# Designing a minibinder against a putative Zn-dependent peptidase

The target is a putative Zn-dependent peptidase from Candidatus Hepatoplasma crinochetorum.

Target sequence, possibly one domain of the protein: MENFRRIFMSKNSLILLAKGDVEIAAQIFNYEQIREIRADLKKFEVKILMNYDESYYRVFSVNPKDQTEEELKKAEDEIIKFHANLVNASMKLTPDEVKKIQKLQKEQREQ

Starting binder: MRVRDGIYILELSENEARLLDEWFEEMAEEIEDEPHPRSALKRDDAHRRLYLRLMRFIEEAQQ

Folding the sequences together gives this model.
């Protein structure tokens, strides 16, 4: 089921496509039913919480294993970018609020 | 089209599955508005037919 994955942000929904041997599966997350969008830079993932489910759904991730420091930095940027794009597409925040979140997540300090 | 546990499934013929593998491999680094390479629409009727089928599937799944 997961040989290939593609992610699309349509006007009304986040669409996850997964292709198997003889089928393609789609998961559709209507923006109006998204309760929370969360980026976790330590785990390199973006998760959403839907109004109808108490469990988070991981909608984007990058595998950090065996990556150089530069590759991990790029992966972090991809997580931040995906999160900002989803927030903007879902109309959950203003563009200024999206920029503030991107900045704060980049400044998320692990000292 | 089938629905199972909130997941929409489109079954593909053997030929369609092969074409879609080619599309997704061709687009490996693209996260875009469309689930197909732009060139697929210009290749032949089989590619065009798969495009229409896939776009209708996605549209119906959003409703």
């Amino acid at each position: 089921m997961e040989n290939f994955r593609r992610i699309f942000m349509s006007k009304n929904s986040l669409i996850l496509l997964a292709k198997g041997d003889v089928e393609i599966a789609a998961q559709i997350f209507n923006y109006e039913q998204i309760r929370e969008i969360r980026a976790d830079l330590k785990k390199f993932e973006v998760k959403i919480l839907m109004n109808y489910d108490e469990s988070y759904y991981r909608v984007f991730s990058v595998n950090p294993k065996d990556q150089t420091e530069e590759e991990l930095k790029k992966a972090e940027d991809e997580i931040i970018k995906f999160h900002a794009n989803l927030v903007n597409a879902s109309m959950k925040l203003t563009p200024d609020e999206v920029k503030k979140i991107q900045k704060l997540q980049k400044e998320q300090r692990e000292q | 089209m089938r629905v199972r546990d909130g997941i929409y499934i489109l079954e593909l013929s053997e030929n369609e599955a092969r074409l879609l593998d080619e599309w997704f491999e061709e687009m490996a680094e693209e996260i875009e508005d469309e689930p197909h390479p732009r060139s697929a629409l210009k290749r032949d009727d089989a590619h065009r037919r798969l495009y229409l089928r896939l776009m209708r599937f996605i549209e119906e799944a959003q409703q």

Every structure here is computed, and every verdict on binding is a prediction rather than a measurement.

1. What does P35I do in a loop of the binder? The candidate is expected to bind about as well as the start, which remains the incumbent. Proline rests against target F8, and isoleucine reaches target L17 as well. Binder Q62, however, leaves target I15, perhaps offsetting the gain.

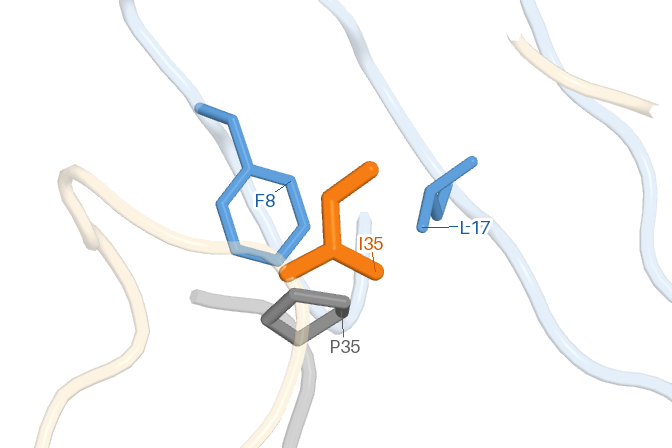
P35I beside target F8 and L17, with the old side chain gray, the new one orange and target residues blue. In every panel, a dashed line is a polar contact in that particular model; only those that persist from model to model count as bonds in the text.

2. How does Y8H/I31V fare, in the binder's second strand and a loop? It is expected to be a stronger binder and becomes the incumbent. Histidine keeps the backbone hydrogen bond to target A26 but gives up tyrosine's packing on target I28. Isoleucine touches target I7, while the smaller valine also meets F60 and F82. That suggests a better hydrophobic fit, though neither substitution can be credited alone.

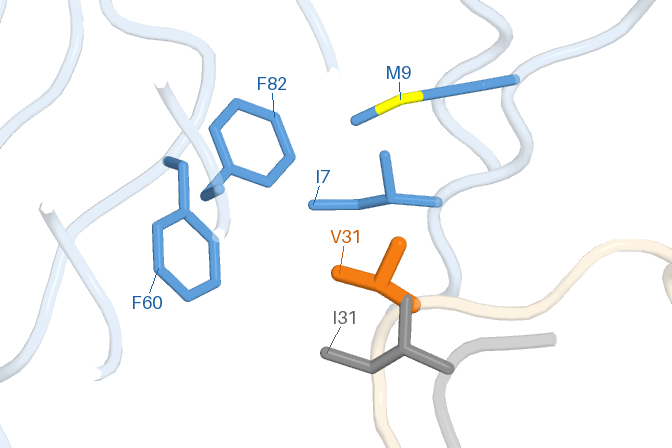
I31V with target I7, M9, F60 and F82.

3. What about E11Y/A17M, in the second strand and first helix? A weaker binder is expected, and both are dropped. Tyrosine packs on target E23, which glutamate only grazes. Methionine trades alanine's backbone hydrogen bond with target K19 for packing on K19, V22 and E23. Binder L12 loses its packing on V22 and E23, so the added bulk may simply displace a useful neighbor.

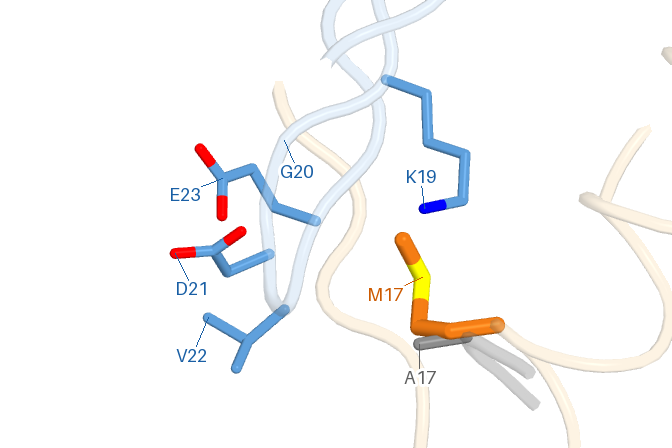
A17M with target K19, V22 and E23.

4. Does R2K matter in the first strand? Predicted binding is essentially unchanged, and arginine stays. Neither side chain makes a lasting target contact in this setting, and both are positive, which plausibly explains the indifference.

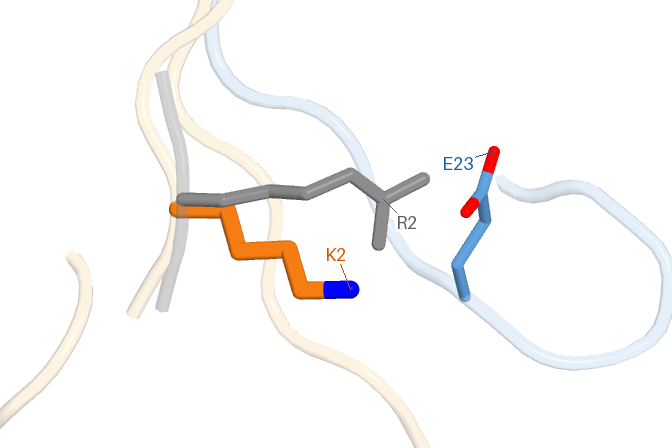
R2K with target E23.

5. What follows from I7A in the binder's second strand? The candidate is expected to be a stronger binder and takes over as incumbent. Both residues merely brush target A25, A26 and Q27. The gains lie nearby: binder R4 forms a salt bridge with target E23, and binder I9 packs on target A25. Trimming the side chain may let the strands settle against the target.

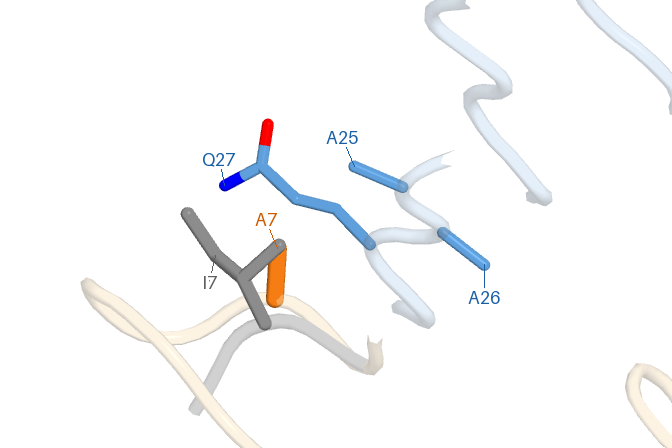
I7A with target A25, A26 and Q27.

6. How does the loop take P35Y? This is expected to be a weaker binder, so proline stays. Tyrosine packs on target F8 just as proline does, while binder E30 loses its packing on target I7. Since isoleucine is tolerated here, the trouble may be the large ring more than the loss of proline.

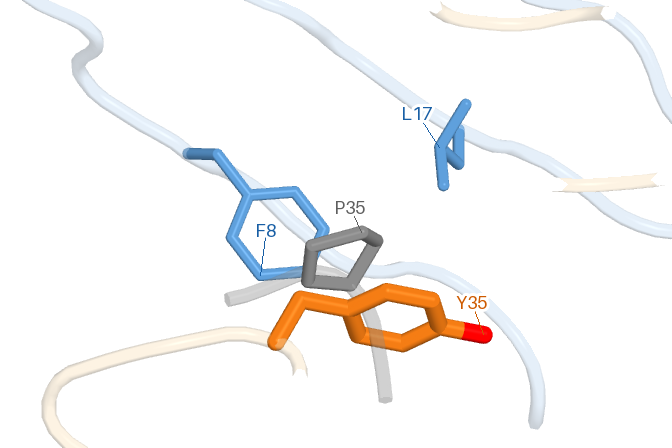
P35Y with target F8 and L17.

7. What does A61N do in the third helix? A much weaker binder is expected, and the candidate is discarded. Alanine sits against target I28, which asparagine scarcely reaches. Binder Q62 also loses I28, and binder F57 loses target I24. A larger, polar group probably disturbs the helix's seat on this hydrophobic surface.

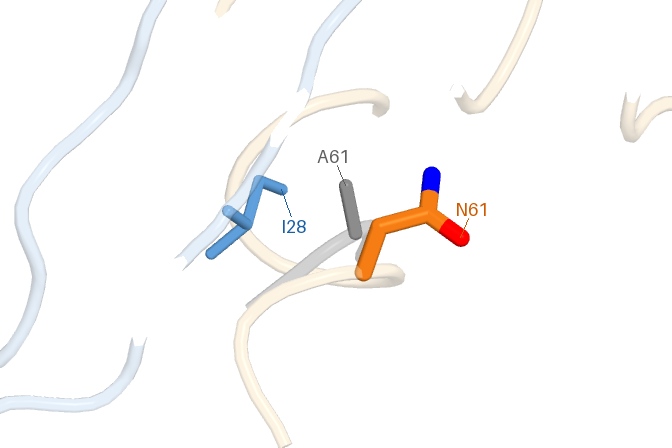
A61N with target I28.

8. And F24Q, in the first helix? It is expected to be a far weaker binder, and phenylalanine stays. The ring lies against target F4, R6, K19 and I24, and the residue's backbone hydrogen-bonds to R6. Glutamine keeps only F4. The binder shifts, with its L10 and D21 losing packing too, so the ring appears to anchor the surrounding interface.

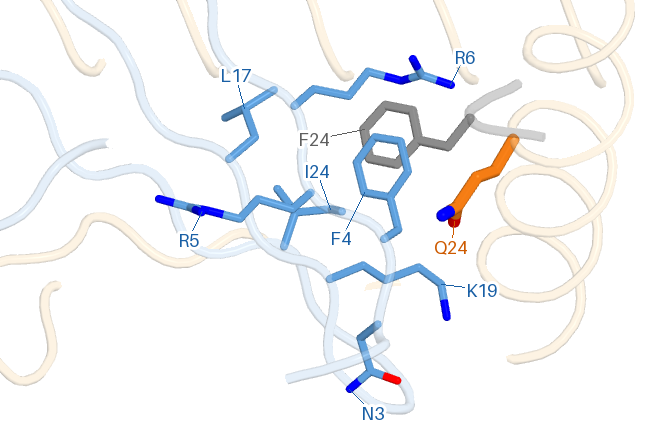
F24Q with target F4, R6, K19 and I24.

9. What comes of E30N/E34D, both in a loop? The pair is expected to give a weaker binder and is not kept. Binder E30 packs on target R5 and I7 and shares a backbone hydrogen bond with I7, whereas asparagine hardly meets I7. Aspartate loses E34's faint touch on target F8. The shorter side chains may loosen the loop, but their effects cannot be separated.

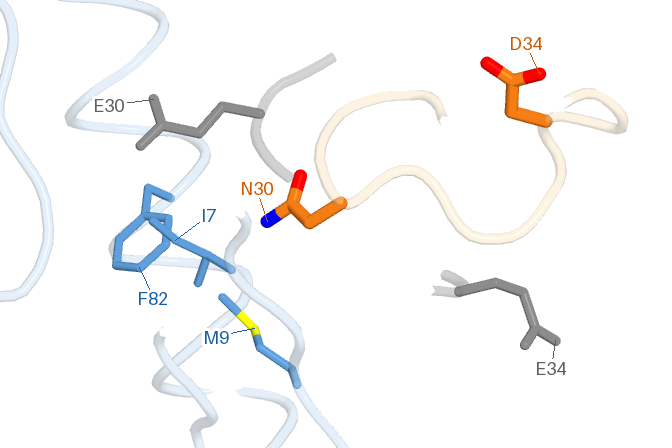
E30N/E34D with target I7, M9 and F82, the old binder laid onto the new pose.

10. How does V31Y fare in the same loop? The expectation is a weaker binder, so valine remains. Valine nestles against target I7, F60 and F82. Tyrosine keeps F82 but otherwise turns to M9, K81 and N85. Binder E32 gains a backbone hydrogen bond to target M9, yet binder D21, F24 and E30 each lose packing. The ring may suit this site less well than a compact side chain.

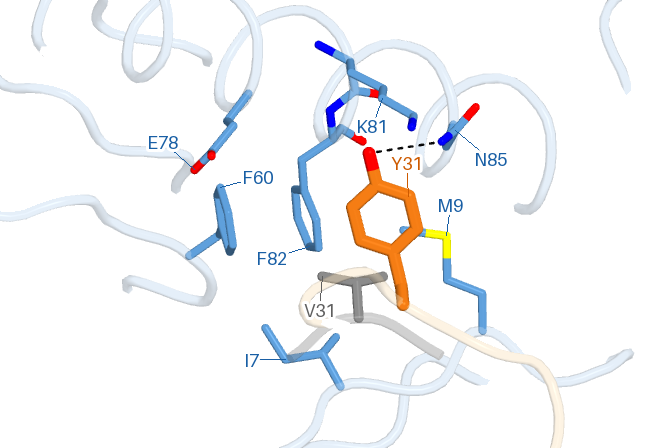
V31Y with target I7, M9, F60, K81, F82 and N85.

11. What happens with L10Y/A61W, in the second strand and third helix? The candidate is expected to be a far weaker binder and is set aside. Leucine packs on target I24 and bonds to its backbone, while alanine meets target I28. With both enlarged, no reliable bound arrangement emerges. Crowding is plausible, but either substitution could be responsible.

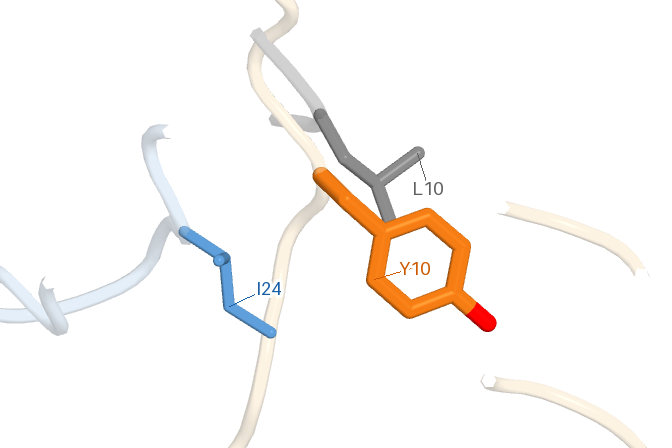
L10Y with target I24.

12. What does H36F bring to the loop? It is expected to be a stronger binder and becomes the incumbent. Histidine has no consistent target contact, whereas phenylalanine packs on target L17 and I24. Binder I58 gains target I15, although binder F24 lets go of target I24 and binder V31 of target F60. Covering two aliphatic side chains with a nonpolar ring likely outweighs those losses.

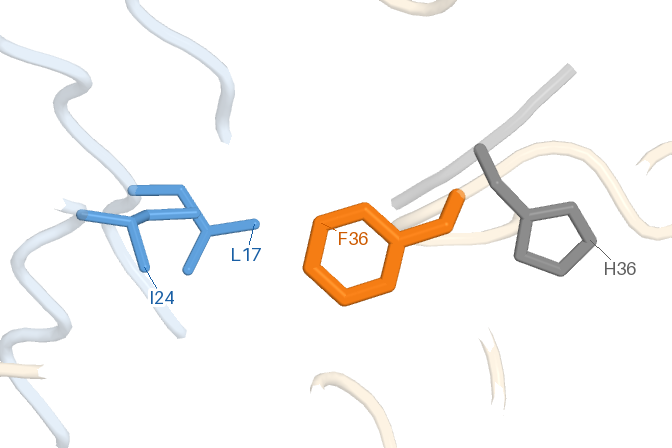
H36F with target L17 and I24.

13. Does reversing a loop charge with E30R matter? Binding is predicted to stay about level, and glutamate is retained. Arginine gives up the salt bridge to target R5 and the packing on R5 and I7. It keeps the backbone hydrogen bond with I7, packs on target F60 and hydrogen-bonds to the backbone of target S61. The salt bridge thus seems replaceable.

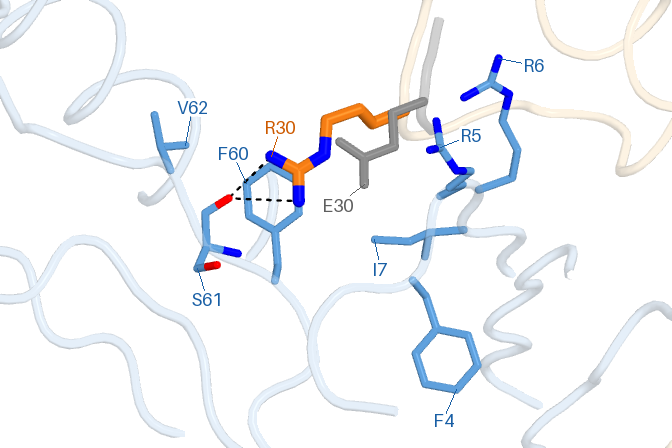
E30R with target R5, I7, F60 and S61.

14. What about A7V, back in the second strand? No clear change in binding is expected, and alanine stays. Valine packs on target Q27, which alanine only skims, but binder R4 loses its salt bridge to target E23 and binder I9 leaves target A25. The exchange appears to be even.

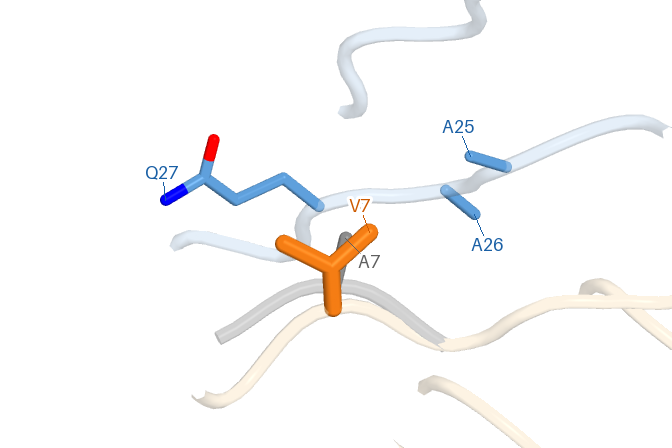
A7V with target A25, A26 and Q27.

15. What is the effect of E32G in the loop? A stronger binder is expected, and this candidate is the new incumbent. Both residues make a backbone hydrogen bond with target I7. With glycine, binder E29 adds a backbone hydrogen bond to target R6, binder V31 regains target F60, and binder I58 moves from target I15 to L17. Glycine's conformational freedom may help the loop lie along the target strand.

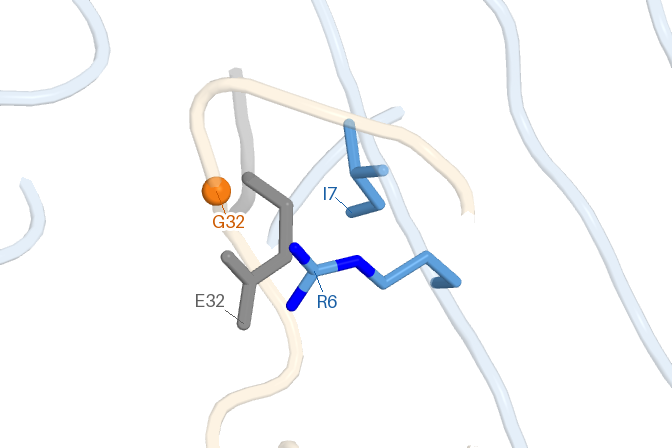
E32G with target R6 and I7.

16. How does F24Y/P35S fare, in the first helix and the loop? It is expected to be a much weaker binder, and neither substitution is kept. Tyrosine holds target F4 and R6 but loses K19. Serine abandons target F8, which binder F36 picks up. Binder L10 and D21 lose packing, as with F24Q. That echo points toward position 24, though serine may share the blame.

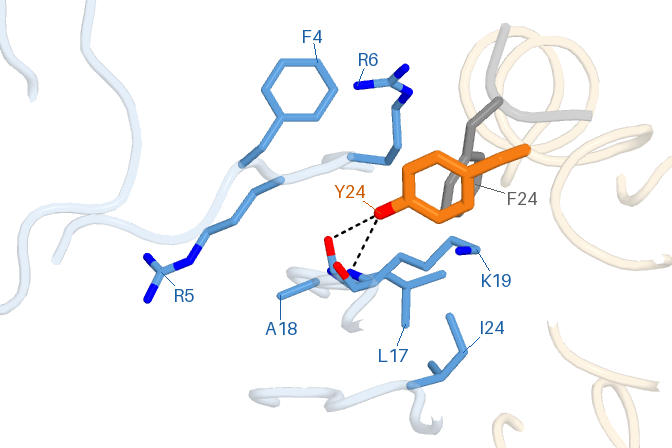
F24Y with target F4, R6, K19 and I24.

17. What does F57P do in the third helix? The candidate is expected to be a far weaker binder, so the incumbent stands. Phenylalanine covers target I24 and A26, and with proline the complex cannot be modelled with confidence. Proline removes the ring and lacks the backbone NH that a helix uses, so both packing and fold may suffer.

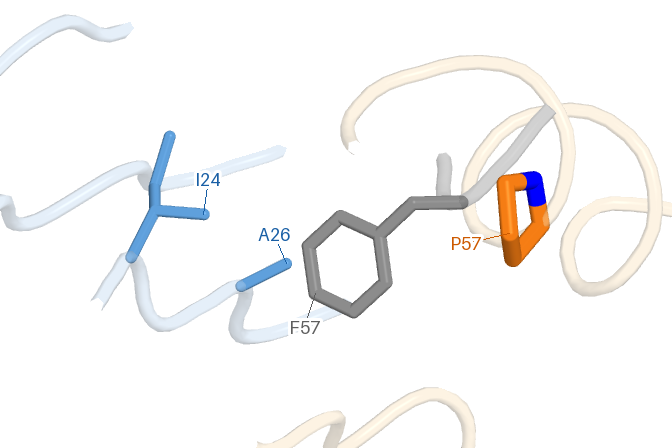
F57P with target I24 and A26, the variant laid onto the earlier design's pose.

18. What about H8V/V31Y, in the second strand and the loop? A weaker binder is expected, and both are dropped. Valine preserves histidine's backbone hydrogen bond to target A26. Tyrosine this time keeps target I7, F60 and F82, but binder E30 loses its packing on target R5 and I7. E30 also suffers with V31Y alone, suggesting that the ring disturbs its neighbor, although H8V may contribute.

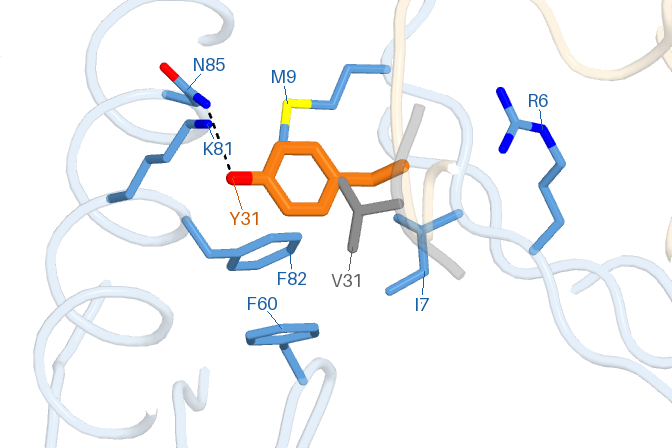
V31Y with target R6, I7, F60 and F82.

The best design is candidate 15, which carries I7A/Y8H/I31V/E32G/H36F and is expected to be a far stronger binder than the start.

Final binder: MRVRDGAHILELSENEARLLDEWFEEMAEEVGDEPFPRSALKRDDAHRRLYLRLMRFIEEAQQ

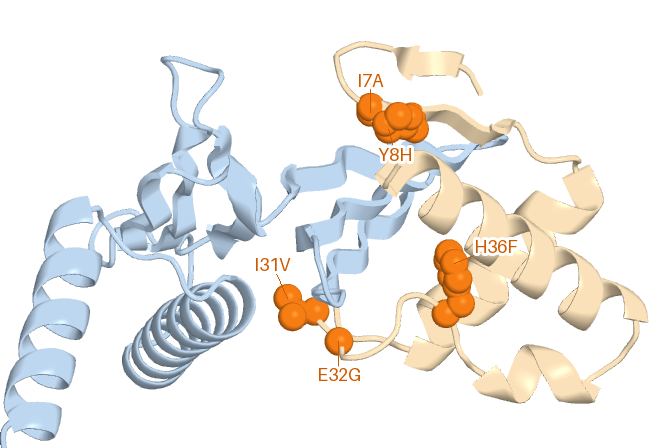
The final complex, with the target pale blue, the binder pale orange and side chains that differ from the start as orange spheres.

What does this target want? The predictions favor backbone pairing along two of its stretches: binder H8, L10 and L12 with target A26, I24 and V22, and binder E30 and G32 with target I7. Glycine is preferred to glutamate at binder position 32, and alanine or valine suits position 7.

Between these stretches, the predictions favor nonpolar packing. Binder F24 lies against target F4, R6 and K19, F36 against L17 and I24, and F57 against I24 and A26. Compact side chains suit the flanks: valine at 31 against target I7, F60 and F82, proline or isoleucine at 35 against F8, and alanine at 61 against I28. Salt bridges join binder R2 and R4 to target E23 and binder D21 to target K19, though their individual worth is not established, and position 30 accepts either glutamate or arginine.

The predictions argue against glutamine at binder position 24, asparagine at 61, proline at 57, and tyrosine at 31 or 35. They also disfavor E11Y/A17M, E30N/E34D, L10Y/A61W and F24Y/P35S as pairs. Added bulk is most promising where it reaches hydrophobic target residues, as F36 does, while leaving the backbone pairing intact.